Mutating an antibody Fv against Dictyostelium PSF1

The binder covers a patch of helices and adjoining loops on the probable DNA replication complex GINS protein PSF1 (gins1) of Dictyostelium discoideum. This surface mixes charged and polar side chains with leucine, proline and tyrosine. Every structure and outcome here is a computational prediction, and none comes from an assay.

Target sequence: MFTKTAIELIKELRGTDSIPHYNDTSIKATIDEMIALYEDLIKTITEHKEQKKEPFYLQHAITFHNSINRDKRCILAYLNERLNRIKEYRWSSGQSLLPDQLKERLSQNEIQFFSEYDKILTEYNSKVGLDLTIDPQPPKELYIEVRVIKELGEVVLNSGCTVNLNLNTTHFLKRSDITNLVKNGSLEHII

Starting Fv: VH: QVQLVQSGAEVKKPGASVKVSCKAFGYTFTGYYMHWVRQAPGQGLEWVGWIYPNSGGTKYAQKFQGRVTMTRDTSISTAYMELSRLRSDDTAVYYCARLGDSYRSSGFYFDYWGQGTMVTVSS VL: DIQMTQSPSSVSASVGDRVTIACRASQDISNYLNWYQQRPGKAPQLLIYAASSLQSGVPSRFSGSGSGTDFTLTINSLQPEDFATYYCQQYYSTPYTFGGGTKLEIK

Co-folded model of the target and the binder:
Amino acid sequence: MFTKTAIELIKELRGTDSIPHYNDTSIKATIDEMIALYEDLIKTITEHKEQKKEPFYLQHAITFHNSINRDKRCILAYLNERLNRIKEYRWSSGQSLLPDQLKERLSQNEIQFFSEYDKILTEYNSKVGLDLTIDPQPPKELYIEVRVIKELGEVVLNSGCTVNLNLNTTHFLKRSDITNLVKNGSLEHII
Amino acid sequence: QVQLVQSGAEVKKPGASVKVSCKAFGYTFTGYYMHWVRQAPGQGLEWVGWIYPNSGGTKYAQKFQGRVTMTRDTSISTAYMELSRLRSDDTAVYYCARLGDSYRSSGFYFDYWGQGTMVTVSS
Amino acid sequence: DIQMTQSPSSVSASVGDRVTIACRASQDISNYLNWYQQRPGKAPQLLIYAASSLQSGVPSRFSGSGSGTDFTLTINSLQPEDFATYYCQQYYSTPYTFGGGTKLEIK
């Protein structure tokens, strides 16, 4: 009787290995049922408090309460499982773009979720790729002596170390940390 | 196990309409998109459109918009494609094809096809 | 519309040969590309989806590669049953479009 629509949402999802079309109609119907059950629960409690004549008010109240909770759990399970499948799709496809067939199945909020999830993954992969793609070529000289030609002050090197590069000072630094500064003329390699 | 069985060959005159049926067996008909693809004799494949049997929602290639209507009857697990105002260049084998997909595999592909229905348009 | 260009249009080859078929999309379609095999008088059958993923039951002599706009189907050590027409198909955006086909004939 109660919660039939909510249970069918779960059955639809469990009956497929795909992401089915977002069932907005059944979700709305389930929410409407929850609102109606809540109104009936409040009416039952209020009438008992005022009149104390309803012989089965506890049974009615418990039924309404349990039905509301079941509807809520079904909707949350439905939505959460869809989000999990969207995340798994992003991993399995490896692509930032949704094909039209999938995009038509998702709600606007689910499309936005994919976009935000993709941004997180893309940013992570970029940071890992940048770290993993640090130039693998061995430098001819691991450390070189350099003279500061342009005042740079306090500089954070690629290694995370901080150095003061004041004009006309000399330093013994890793070539990989300062390659760009030598190239742009801020530092001069001392032979 | 999964099977799509189409109606028989049709011979039509220009300006007429044709309605091809595709009956589904061995799976939940309402759970999968059904596509229609045609192939003129000696030619390649051309996508016509899809229907989602659960909702009855459709999408057609622009070339066919206004001439094609896709419907279904969920009680007999059957999809239909009707093409109107037929021309000689509509002569082709018309296939129904089920769209298969899995969120784990990320693919969208025609995993099962009907046997094809030859539609011949001649005066 | 995304145009799919297949080459060559036909190939003559012998059993045991290696054949490569190319497919080019008119725009970036990521890896949203399928390969189908069609024997004479039969409906097409899926070989490869997502550019490189082999469908269940398809022999390992078939392989696909590519991403973006350029894709290839490779058949290693041709068998008699491989003489058929091969189509690529993009599924990134509607209308879904197929290549013109490559007919593989016995020499």

Binder residues carry H: for the heavy chain or L: for the light chain, and target residues have no prefix. Numbering is sequential along each chain and follows no antibody scheme. Each round mutates the incumbent, the best design so far.

Round 1. Bearing L:Asp28 to Ser and L:Ser30 to Asp, the binder is predicted to bind with about unchanged strength. Position L:28 makes no steady contact either way. L:Asp30 still rests against Gln95 but loses the serine's hydrogen bond, which therefore seems dispensable. The starting design stays.

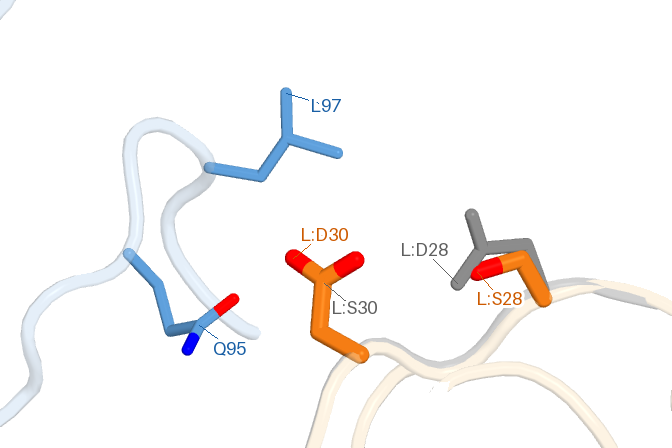
L:Ser30 to Asp and L:Asp28 to Ser with Gln95 and Leu97, the old binder overlaid on the new pose; old side chains are gray, new ones orange and target residues blue. Only one of the repeated predictions is pictured each time, with dashes for its possible hydrogen bonds; the text counts only contacts that most of the models share.

Round 2. Entry for H:Tyr52 to Phe with L:Asp28 to Ser: essentially no predicted change from the incumbent. Either ring at H:52 lies against His21, suggesting that the hydroxyl adds little. Neither mutation is kept.

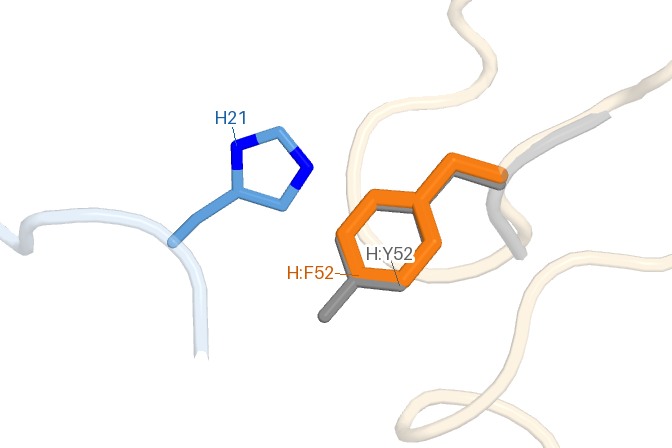
H:Tyr52 to Phe, overlaid beside His21.

Round 3. The variant with H:Tyr52 to Ser and H:Tyr103 to Asp shows greatly reduced predicted binding and is dropped. In the incumbent, H:Tyr52 meets His21, while H:Tyr103 nestles among Asp17, Ser18, Ile19, Arg85 and Glu88. The variant cannot be placed reliably. Losing both rings and putting a carboxylate near acidic residues could explain this, but the mutations are not separated.

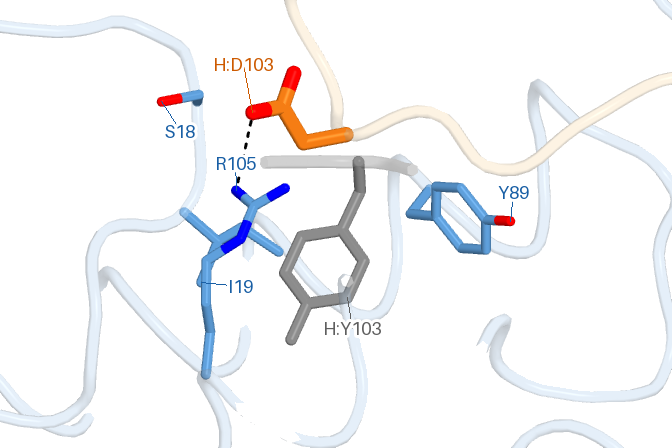
H:Tyr103 to Asp, overlaid with Ser18, Ile19, Tyr89 and Arg105.

Round 4. Bearing H:Ser102 to Ala and L:Asp28 to Ser, the binder has about the same computed affinity. Alanine gives up the serine's hydrogen bonds to Asp17, and H:Arg104 loses its salt bridge there while gaining a backbone hydrogen bond to Ser92, perhaps in compensation. The incumbent stands.

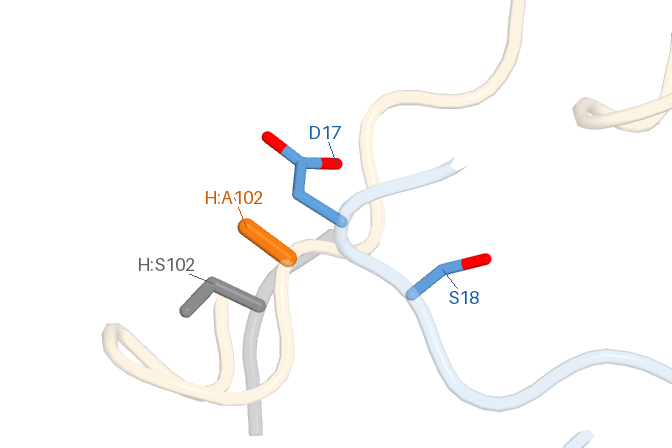
H:Ser102 to Ala, overlaid beside Asp17 and Ser18.

Round 5. Entry for H:Phe108 to Met with L:Asp28 to Ser: a slight predicted improvement on the incumbent. The CDR-H3 phenylalanine sits against Tyr89, Pro99, Gln101 and Leu102, whereas methionine only grazes the last three and Arg105. CDR-H1 gains contacts with Gly15 and Thr16, so the flexible side chain may let the binder settle differently, though neither mutation is tested alone. Both carry forward.

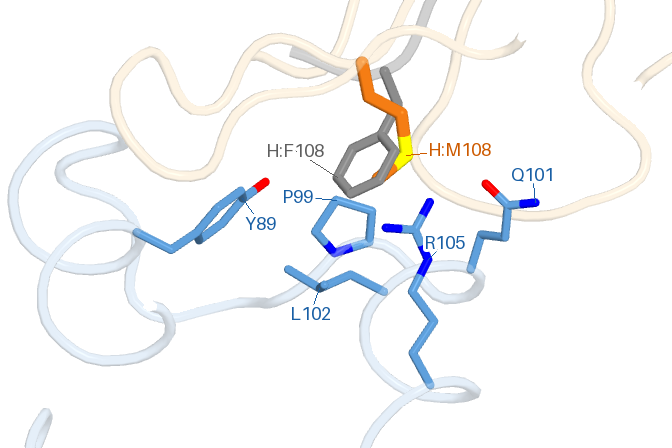
H:Phe108 to Met among Tyr89, Pro99, Gln101, Leu102 and Arg105.

Round 6. The variant with H:Met108 to Phe and L:Tyr32 to Phe shows roughly unchanged predicted binding. H:Phe108 again presses on Pro99, Gln101 and Leu102. L:Phe32 loses the hydrogen bond to the Leu97 backbone but keeps its packing and adds Leu98, suggesting that the ring matters more than the hydroxyl. The incumbent stays.

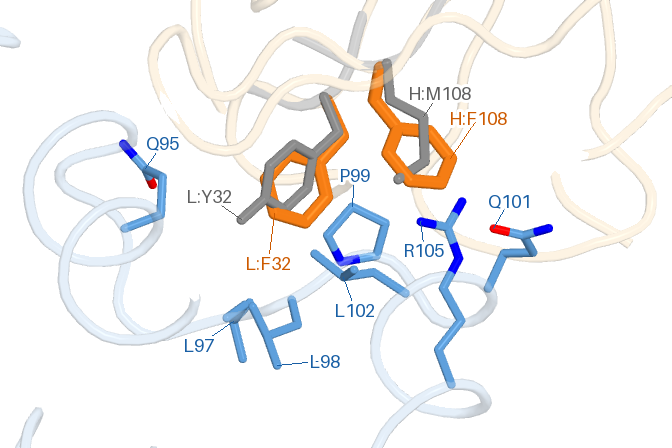
L:Tyr32 to Phe and H:Met108 to Phe around Leu97, Pro99 and Gln101.

Round 7. Bearing H:Met108 to Phe and L:Tyr32 to Trp, the binder is expected to bind less strongly. Tryptophan touches the same residues as L:Phe32 in round 6, but L:Asn31 loses Gln95 and L:Tyr91 loses Pro99. Since both rounds share H:Phe108, the larger ring probably disturbs its neighbours. The pair is discarded.

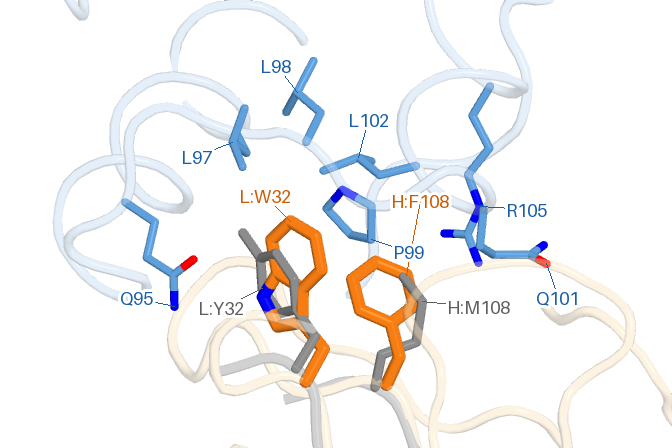
L:Tyr32 to Trp and H:Met108 to Phe around Gln95, Pro99 and Gln101.

Round 8. Entry for H:Ser102 to His with H:Met108 to Phe: probably a regression from the incumbent in predicted binding. Serine brushes Asp17 and Ser18, while histidine finds no steady partner. The restored phenylalanine meets Pro99 and Gln101. Either mutation could be responsible, and neither is kept.

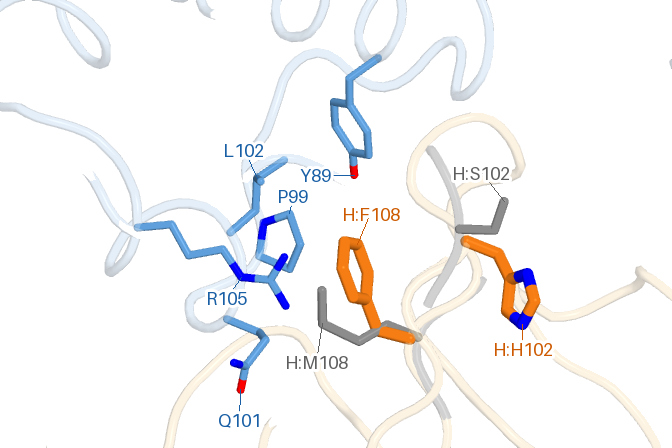
H:Met108 to Phe and H:Ser102 to His, overlaid with Tyr89, Pro99 and Gln101.

Round 9. The L:Ser53 to Trp variant shows reduced predicted binding and is set aside. Neither side chain at this CDR-L2 position steadily touches the target. Heavy-chain contacts are both gained and lost, and they do not explain the decline.

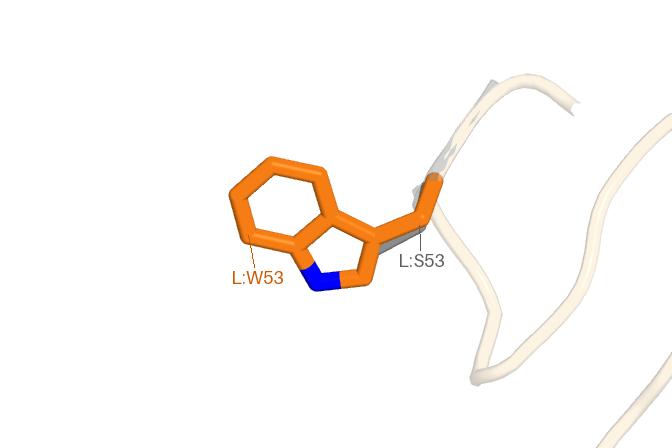
L:Ser53 to Trp, overlaid, with no target residue close enough to draw.

Round 10. Bearing H:Gly57 to Tyr and H:Met108 to Phe, the binder is modelled to bind slightly less strongly. Tyrosine reaches His21, which glycine does not, and phenylalanine regains its original packing, but CDR-H1 loses contacts with Gly15, Thr16 and Asp17. The gains apparently fail to cover that loss, and the incumbent stays.

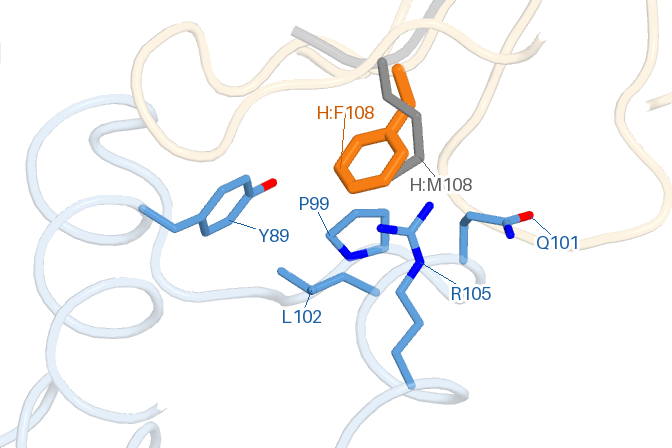
H:Met108 to Phe among Tyr89, Pro99, Gln101 and Leu102.

Round 11. Entry for H:Ser105 to Asn with L:Tyr96 to Trp: a predicted improvement on the incumbent. Position H:105 only skims Ser92, before and after. L:Trp96 replaces a hydrogen bond to Gln101 with packing, and H:Leu99 and H:Met108 also close on Gln101, while CDR-H1 loses contacts with Gly15 and Thr16. A snugger fit around Gln101 may be the reason, but neither mutation is isolated. Both carry forward.

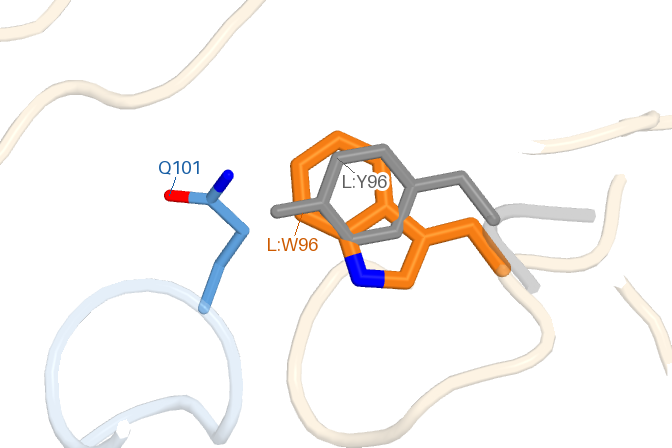
L:Tyr96 to Trp beside Gln101.

Round 12. The H:Leu99 to Gln variant shows about unchanged predicted binding. The amide hydrogen-bonds to Gln101, where leucine simply packs. H:Trp50 gains contact with Gln101 as H:Met108 loses it, so the exchange looks even. The incumbent stands.

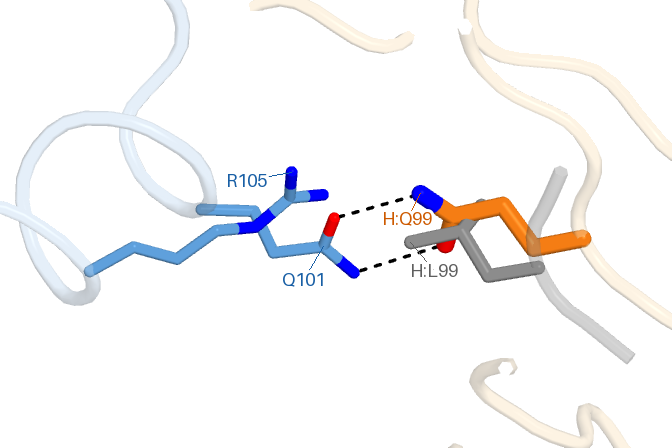
H:Leu99 to Gln beside Gln101 and Arg105.

Round 13. Bearing H:Leu99 to Gln and L:Tyr92 to Lys, the binder is predicted to bind slightly more strongly. Lysine retains the tyrosine's packing against Leu97 and its backbone hydrogen bond with Asp100, and adds a salt bridge to Asp100. H:Gln99 behaves as in round 12, where it is neutral alone, so the gain likely comes from this charge pair. Both mutations carry forward.

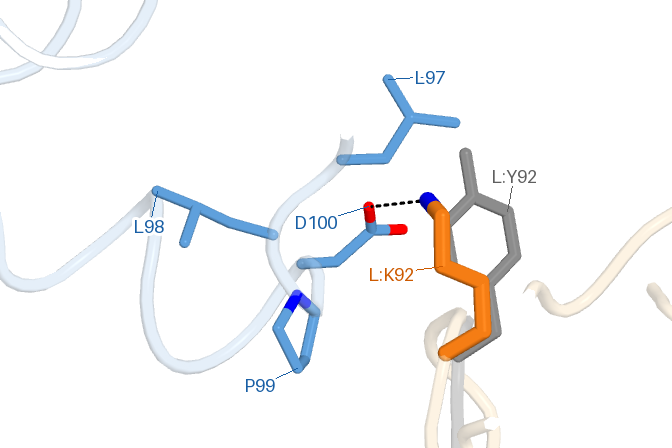
L:Tyr92 to Lys, overlaid with Leu97, Leu98, Pro99 and Asp100.

Round 14. Entry for L:Tyr32 to Leu with L:Ser93 to Arg: a predicted regression from the incumbent. Tyrosine spans the target's Ser93, Gln95, Leu97 and Pro99, whereas leucine reaches only Pro99 and cannot hydrogen-bond to Leu97. L:Arg93 turns a faint contact with Asp100 into a salt bridge, which apparently does not repay the lost ring, although the mutations are not tested apart. Neither is kept.

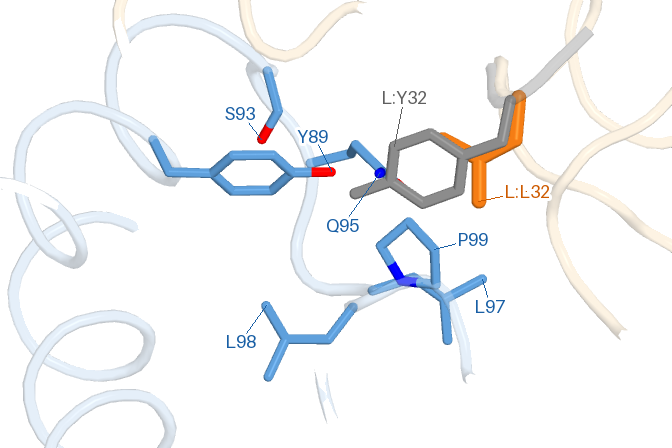
L:Tyr32 to Leu beside the target's Ser93, Gln95, Leu97 and Pro99.

The best design is that of round 13, with predicted binding far better than at the start. Its new residues are H:Gln99, H:Asn105, H:Met108, L:Ser28, L:Lys92 and L:Trp96.

Final Fv: VH: QVQLVQSGAEVKKPGASVKVSCKAFGYTFTGYYMHWVRQAPGQGLEWVGWIYPNSGGTKYAQKFQGRVTMTRDTSISTAYMELSRLRSDDTAVYYCARQGDSYRNSGMYFDYWGQGTMVTVSS VL: DIQMTQSPSSVSASVGDRVTIACRASQSISNYLNWYQQRPGKAPQLLIYAASSLQSGVPSRFSGSGSGTDFTLTINSLQPEDFATYYCQQYKSTPWTFGGGTKLEIK

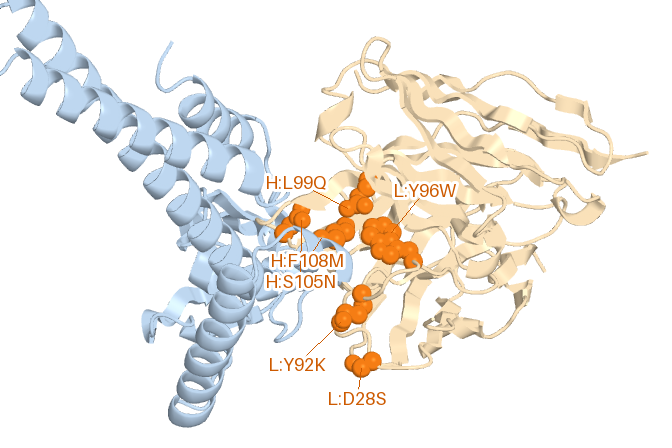
The final complex, with the target pale blue, the binder pale orange and the mutated side chains as orange spheres.

The predictions favor keeping aromatic anchors at H:103, where tyrosine lies between the Asp17 to Ile19 loop and Arg85 and Glu88, and at L:32, where tyrosine or phenylalanine covers Gln95, Leu97 and Pro99. The favored design surrounds these with complementary charges: H:Lys59 with Glu104, H:Asp101 with Arg105, H:Arg104 with Asp17 and L:Lys92 with Asp100. Near Gln101, the predictions accept leucine or glutamine at H:99 and lean toward methionine at H:108 and tryptophan at L:96, though each of those two arrives with another mutation. They disfavor tryptophan at L:32 or L:53, leucine at L:32 paired with L:Arg93, and above all replacing H:Tyr52 and H:Tyr103 together with serine and aspartate.